# Mutating a nanobody against a HicB family antitoxin

The target is a type II toxin-antitoxin system HicB family antitoxin from an Actinomycetes bacterium, possibly a single domain of it: MKKQYSVLTHEANFTPPDFGSLLQVGEFDTAEEAIACLKRSIDKQLMESLNDGKTPKEAYDQFSLYGEVPIIDGEPRVYVQPYEYAQKRVKELVHLKVIKKLDDYMYLKEQEELKSRKKTD

The starting nanobody, numbered sequentially rather than by an antibody scheme: QVQLVESGGGLVQPRGSLRLSCAASGFDISWYYMSWYRQAPGKEREMVSTIDPFGDTTNYSDSVKGRFTISRDNAKNTVYLHMNSLKPEDTAVYYCNADDGKNNPWGQGTQVTVSS

Predicted structure:
Amino acid sequence: MKKQYSVLTHEANFTPPDFGSLLQVGEFDTAEEAIACLKRSIDKQLMESLNDGKTPKEAYDQFSLYGEVPIIDGEPRVYVQPYEYAQKRVKELVHLKVIKKLDDYMYLKEQEELKSRKKTD
Amino acid sequence: QVQLVESGGGLVQPRGSLRLSCAASGFDISWYYMSWYRQAPGKEREMVSTIDPFGDTTNYSDSVKGRFTISRDNAKNTVYLHMNSLKPEDTAVYYCNADDGKNNPWGQGTQVTVSS
Repeated sequence: MKKQYSVLTHEANFTPPDFGSLLQVGEFDTAEEAIACLKRSIDKQLMESLNDGKTPKEAYDQFSLYGEVPIIDGEPRVYVQPYEYAQKRVKELVHLKVIKKLDDYMYLKEQEELKSRKKTD
Repeated sequence: QVQLVESGGGLVQPRGSLRLSCAASGFDISWYYMSWYRQAPGKEREMVSTIDPFGDTTNYSDSVKGRFTISRDNAKNTVYLHMNSLKPEDTAVYYCNADDGKNNPWGQGTQVTVSS
């Protein structure tokens, strides 16, 4: 059955010629699911850098210069700005890591939400 | 080098007011949630207030909500805590810190003492 939305990736320093040449991450029935997939893909890359000891600026630079940038293909069109999301999100993710040390319940719920999206496999 | 310098503490009577400042150097606070903490003798350090990187969203512990106001001036790399309606229970050393996940070194803090 054909899904309404696809999430695809391209390299950050690459202008994609068309969607057919991009690596597909997943297909979804709704825009909301596709957006969640896009956000999870970015969160994973940012968290990998943060867990590796990078500052939020360094983690954002790693994503924005060298990362795998997700985009959404489907109708009606969904416009999400991955770089704006990543820049704001990396600051939130660092903050959530600190809150986890201070309040296990809040961190556990936030971390479970971030990790519960096992769609890429 | 990363440094946070708290100032503005002092001795004040109940229901008085103080304004604390936290000057940061060696890093750009605009990348971080900034928080105020306090520690009374013999107690664990507790979070008092948090402000997002843009100053749009603030949060407060229940014990200070409605009395304290956190703010930031990213151009001056500085965070503030306006404390009103002070109570003896607010007596503590106050610290600021960046939420960076790496246990940044704490500053010396600034003592706030609310006497009866």

Every structure and binding effect described here is computed, not measured.

## Design 1: S30T, W31D, F54G, G101L

The mutations span the nanobody's three binding loops: S30T and W31D in CDR1, F54G in CDR2 and G101L in CDR3. The starting sequence is the parent, and it has no reliable pose to show what these residues touch.

The variant ranks lower and is dropped. Its placement is also uncertain. Losing two aromatic side chains may hurt, but no single mutation can be blamed.

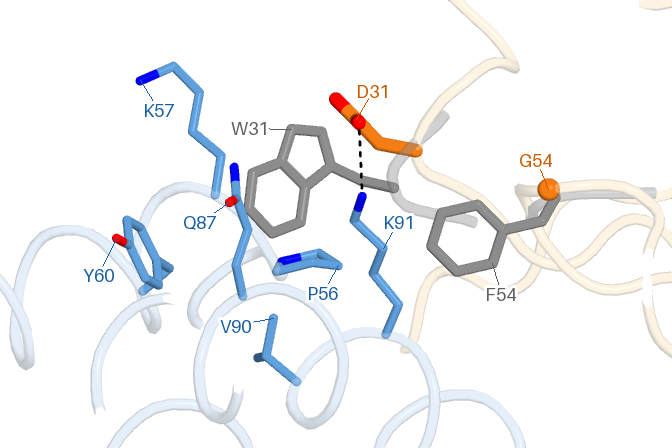
Nanobody W31D and F54G with target P56, K57, Y60, Q87, V90 and K91; old side chains are gray, new ones orange and target residues blue. The close-ups each come from a single predicted structure, whose polar contacts are dashed; some don't hold up in repeat predictions, and the text doesn't count them.

## Design 2: S30R, Y33L, P53K, N103R

CDR1 takes S30R and Y33L, CDR2 takes P53K, and CDR3 takes N103R. None of the old residues has a known partner.

The calculation disfavors the set, and no dependable pose emerges. Added positive charge might suit this lysine-rich target poorly, though no contacts support that guess.

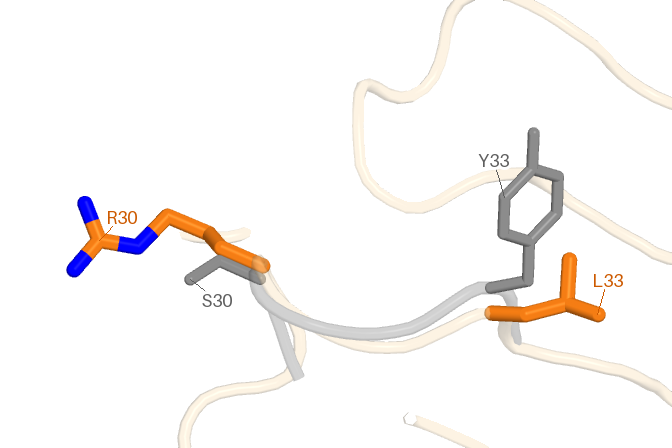
Nanobody Y33L and S30R, with the old binder laid onto the new pose and no target residue close enough to draw.

## Design 3: D52N

This CDR2 mutation turns an aspartate with unknown contacts into a neutral amide of similar shape.

The design ranks about the same, so the parent stays. N52 makes no consistent contact with the target, which may be why its charge matters little here.

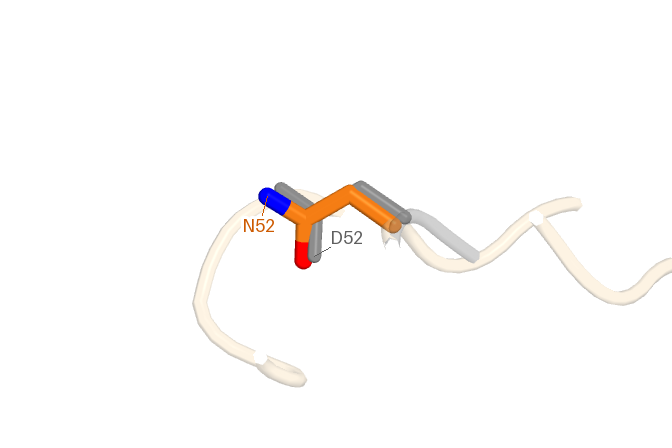
Nanobody D52N, with no target residue near enough to be shown.

## Design 4: Y33F, D99E

Y33F removes a hydroxyl in CDR1, and D99E lengthens an acid in CDR3. Neither old side chain can be placed against the target.

By the model, this variant is less likely to bind. Its pose is unresolved, so contacts offer no explanation.

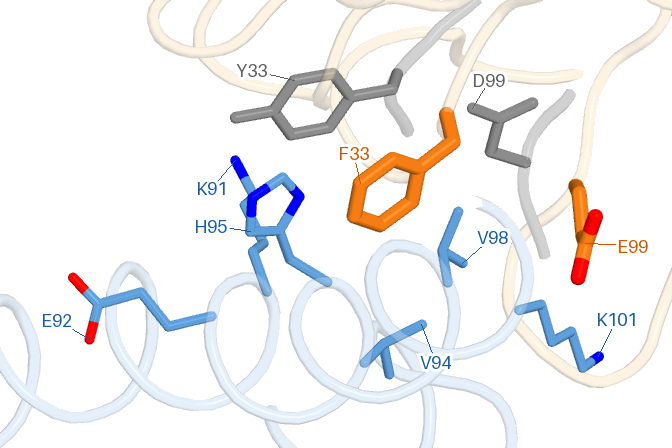
Nanobody Y33F and D99E with target K91, E92, V94, H95, V98 and K101.

## Design 5: D99N

The CDR3 aspartate, its partners still unknown, loses its charge but keeps its size.

The result ranks worse, again without a trustworthy pose. Together with design 4, this hints that position 99 wants a short acid, although D99E was not tested alone.

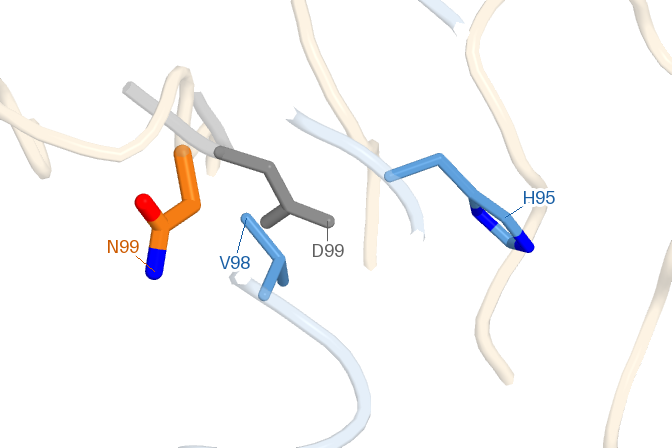
Nanobody D99N with target H95 and V98.

## Design 6: W31F

In CDR1, a tryptophan with no established contacts becomes a smaller aromatic.

Phenylalanine is disfavored by the calculation. The model cannot place the variant with confidence, but aromatic character alone seems insufficient here.

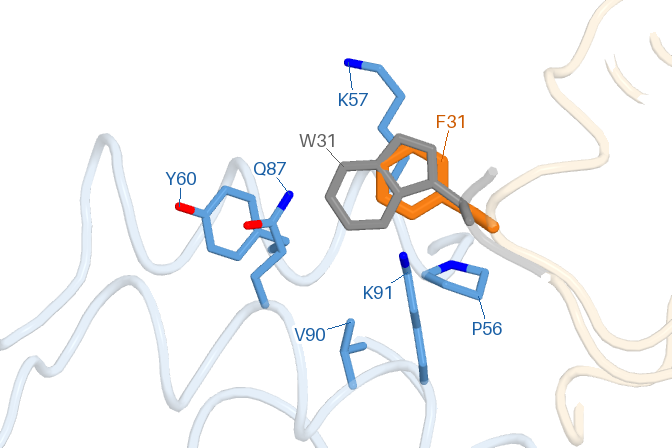
Nanobody W31F with target P56, K57, Y60, Q87, V90 and K91.

## Design 7: W31G

The same tryptophan now loses its whole side chain, leaving a more flexible backbone.

This design ranks below the parent and has no convincing pose. A need for the large indole ring would fit both single mutations at this position.

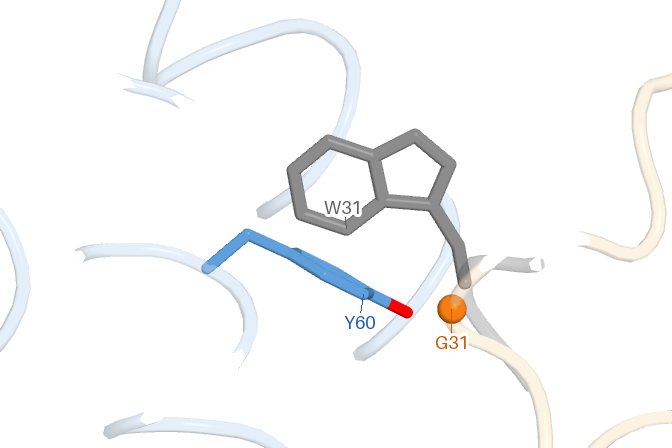
Nanobody W31G and target Y60, with the old binder laid onto the new pose.

## Design 8: S30G, G101A

S30G removes a small side chain from CDR1, while G101A adds one to CDR3. What the old residues touch is unknown.

The pair ranks lower, leaving the starting sequence as parent. Docking remains uncertain and does not reveal which mutation is responsible.

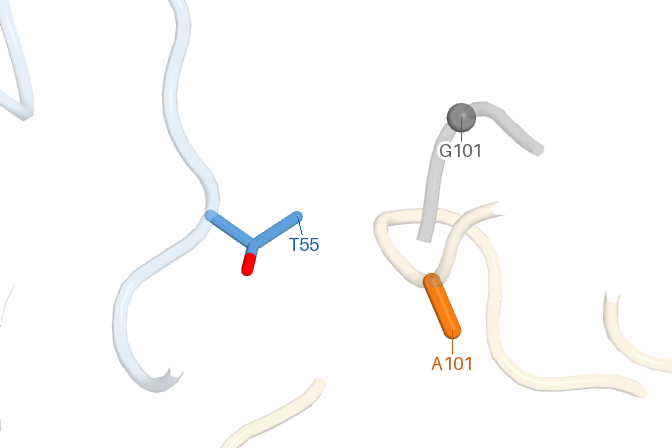
Nanobody G101A and target T55, with the old binder laid onto the new pose.

## Design 9: S30E

The CDR1 serine, which has no assigned partner, becomes a longer, negatively charged glutamate.

The calculation favors this design, and it becomes the parent. There is now a pose worth interpreting: E30 hydrogen-bonds to target Q87 and lies against target K91, forming a salt bridge with it. Both partners are helical residues. Glutamate probably supplies a combination of reach and negative charge that serine, threonine, glycine and arginine lack.

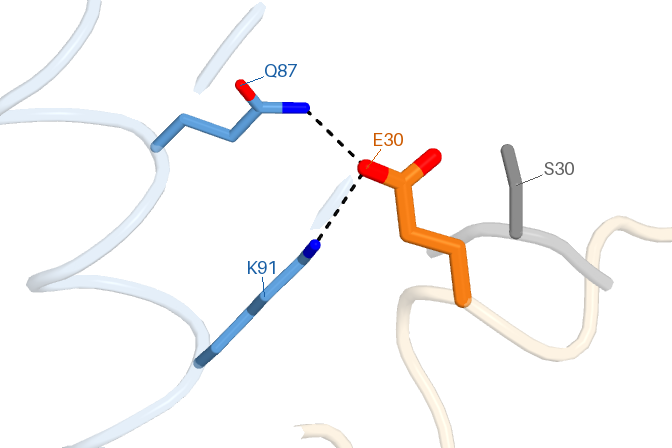
Nanobody S30E with target Q87 and K91.

## Design 10: D52N

The CDR2 mutation from design 3 is now made alongside E30. In this parent, D52 rests against target H95.

This time it ranks higher and is carried forward. N52 hydrogen-bonds to H95, perhaps because an amide can donate as well as accept. The contrast with design 3 suggests that a mutation may help only once the loop is positioned near a partner.

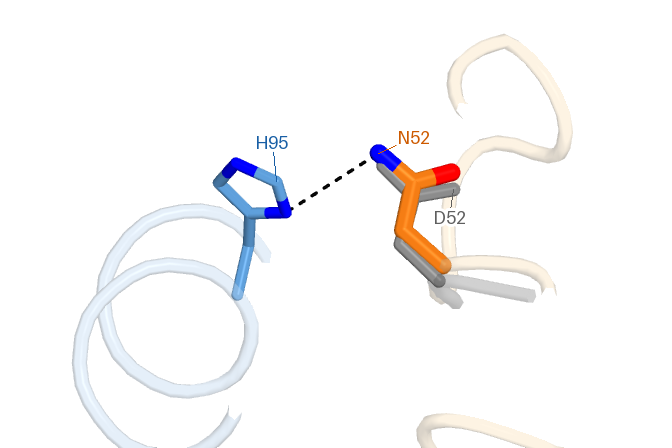
Nanobody D52N with target H95.

## Design 11: E30R, W31L, F54L, D99S

In CDR1, E30R reverses the charge facing target Q87 and K91, and W31L shrinks a ring that touches target P56, K57, Y60, Q87, V90 and K91. F54L replaces a CDR2 ring lying against target K88, K91 and E92. D99S removes a CDR3 acid that contacts target V98 and forms a salt bridge with target K101.

The variant ranks far worse and is discarded. The nanobody shifts to a different pose. R30 makes a backbone hydrogen bond with target Q81, L31 meets target Y79 and Q81, L54 meets target Y83 and E84, and S99 sits by target P17 and F19. Losing the salt bridges and aromatic packing together probably undermines the earlier site.

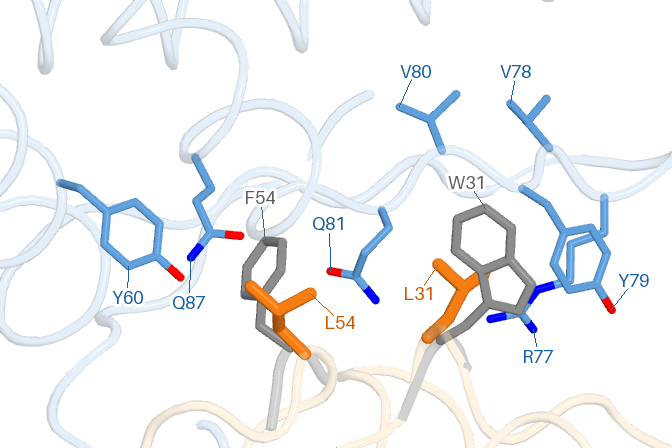
Nanobody W31L and F54L with target Y60, Y79, Q81 and Q87 among the residues drawn, the old binder laid onto the new pose.

## Design 12: K102R, N103W

Both mutations are in CDR3, facing a target loop. K102 hydrogen-bonds to the backbone of target G53 and leans on target T55, which N103 only grazes.

The model rates this design more likely to bind, making it the new parent. R102 keeps the lysine's contacts and adds packing against G53, while W103 settles against T55. Broader, flatter side chains may cover the loop better, but their contributions cannot be separated.

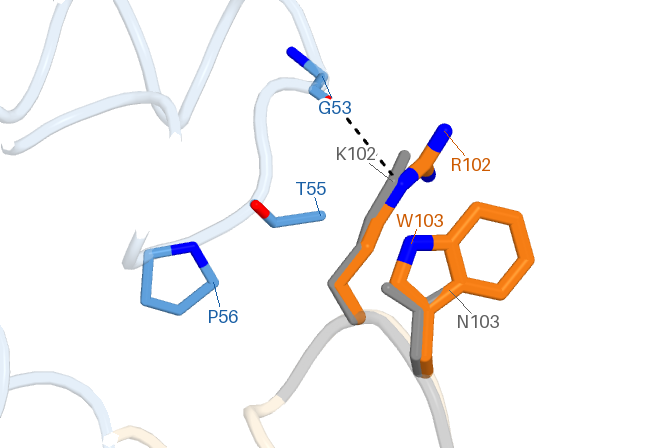
Nanobody K102R and N103W with target G53, T55 and P56.

## Design 13: Y33I, P53F, T58W, W103N

Y33I replaces a CDR1 ring touching target H95, V98 and L102. In CDR2, P53F enlarges a proline lying on target K91 and V94, and T58W enlarges a threonine with no lasting contact. W103N reverts the CDR3 residue resting on target T55.

The combination ranks better, and all four mutations carry forward. I33 keeps H95 and V98 but loses L102. F53 adds H95 to the proline's contacts, W58 also reaches H95, and N103 once more just brushes T55.

Elsewhere, nanobody framework residue M47 gains target Y105 and M106, and the nanobody's own Y60 also meets M106. Nanobody E30 stops packing on K91 but keeps the salt bridge, W31 loses target V90, and N52 loses its hydrogen bond to H95. Wider hydrophobic coverage plausibly outweighs these losses, though no one mutation can take the credit.

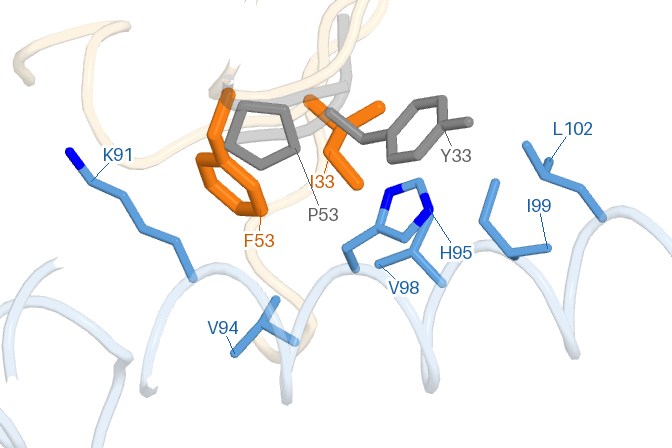
Nanobody Y33I and P53F with target K91, V94, H95, V98, I99 and L102.

## Design 14: W31L

This CDR1 mutation from design 11 now appears alone. In the parent, W31 lies against target P56, K57, Y60, Q87 and K91.

The calculation strongly disfavors leucine, and the pose becomes unreliable. Tryptophan bridges two helical segments of the target, a gap that smaller side chains probably cannot fill. That reading also fits the phenylalanine, glycine and aspartate variants.

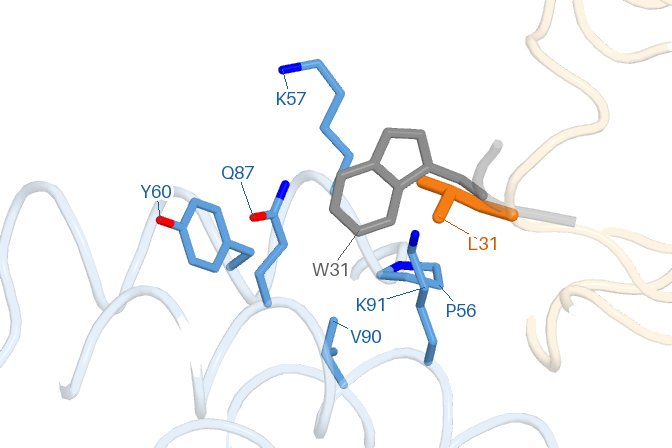
Nanobody W31L with target P56, K57, Y60, Q87, V90 and K91.

## Design 15: D100S, G101R, R102L, N103Q

Four consecutive CDR3 residues change. D100 touches target T55 and P56, and G101 makes a backbone hydrogen bond with target K97. R102 hydrogen-bonds to the backbone of target G53 and contacts both G53 and T55, while N103 hardly reaches T55.

This variant ranks far lower and cannot be docked reliably. Leucine cannot make arginine's side-chain hydrogen bonds, and a side chain at 101 may crowd the target. Crowding would fit designs 1 and 8 too, but G101 is never mutated alone.

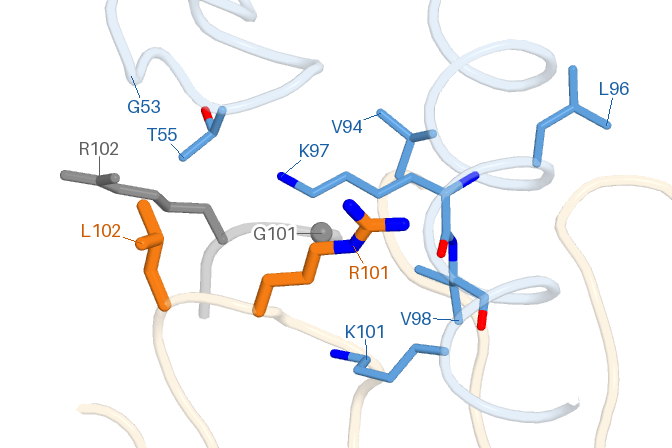
Nanobody G101R and R102L with target G53, T55, K97 and K101 among the residues drawn, the variant laid onto the earlier design's pose.

## Design 16: W31Y, R102K

W31Y puts a smaller, hydroxyl-bearing ring into the CDR1 position touching target P56, K57, Y60, Q87 and K91. R102K restores lysine where CDR3 meets target G53 and T55.

By the model, the design is much less likely to bind. Y31 retains P56, K57 and K91 but loses target Y60 and Q87. K102 preserves the arginine's contacts, and nanobody N52 regains its hydrogen bond to target H95. The lost packing makes W31Y the likelier cause, although it is not isolated here.

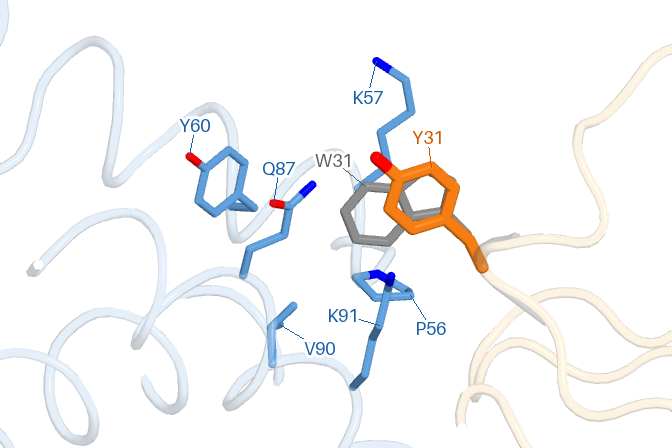
Nanobody W31Y with target P56, K57, Y60, Q87, V90 and K91.

## Design 17: D100S

The CDR3 aspartate resting on target T55 and P56 becomes a smaller, neutral serine.

It ranks worse, and the parent stands. S100 touches the same residues, and nanobody N52 again hydrogen-bonds to target H95, so the contacts do not explain the drop. Aspartate may help shape the loop or complement the target's lysines at a distance.

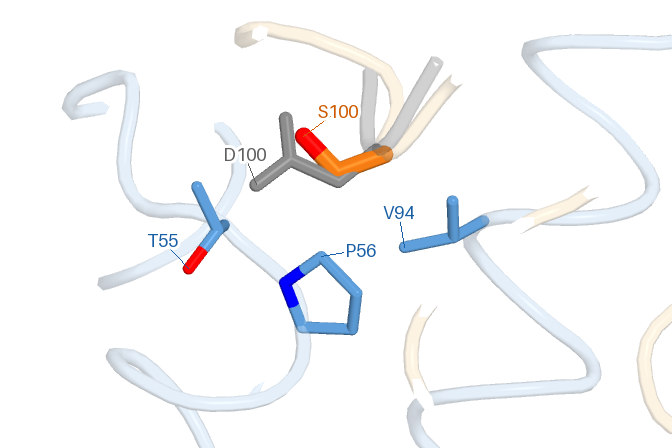
Nanobody D100S with target T55, P56 and V94.

## The resulting nanobody

Design 13 is the best overall and ranks far higher than the start, with moderate confidence in its predicted interface. It carries S30E, Y33I, D52N, P53F, T58W and K102R.

Its sequence: QVQLVESGGGLVQPRGSLRLSCAASGFDIEWYIMSWYRQAPGKEREMVSTINFFGDTWNYSDSVKGRFTISRDNAKNTVYLHMNSLKPEDTAVYYCNADDGRNNPWGQGTQVTVSS

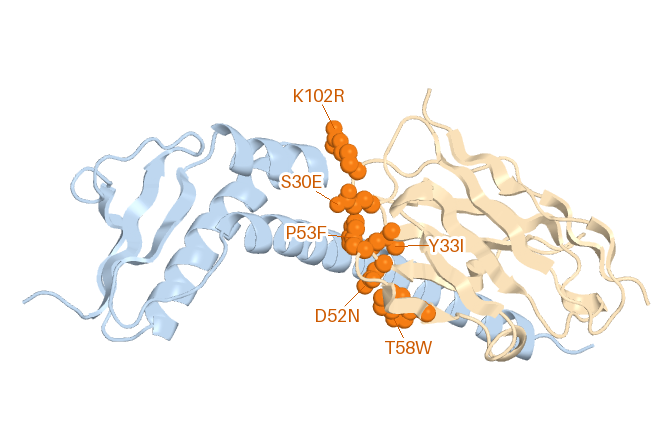
The whole final complex, with the target pale blue, the nanobody pale orange and side chains that differ from the start as orange spheres.

## What this target wants from a binder

The predictions most clearly favor tryptophan at nanobody position 31, spanning target P56, K57 and Y60 on one side and Q87 and K91 on the other. They also favor acids facing target lysines: E30 with K91, and D99 with K101.

Along the target's helical surface, the preferred design uses mostly hydrophobic side chains. Nanobody F54 covers K88, K91 and E92, while I33, F53 and W58 surround H95 alongside the neutral N52. Framework M47 and Y60 extend the interface to target M106, and R45 makes a backbone hydrogen bond with target Y105. These hydrophobic choices are supported as a group rather than individually.

In CDR3, the predictions favor aspartate at 100 and, less certainly, glycine at 101 and a long hydrogen-bond donor at 102 to reach the backbone of target G53.

The changes to avoid, by the model, are shrinking W31, neutralizing D99 or D100, and probably placing positive charge at 30. Restoring the N52 hydrogen bond does not make up for losses elsewhere, as designs 16 and 17 both regain it and still rank lower.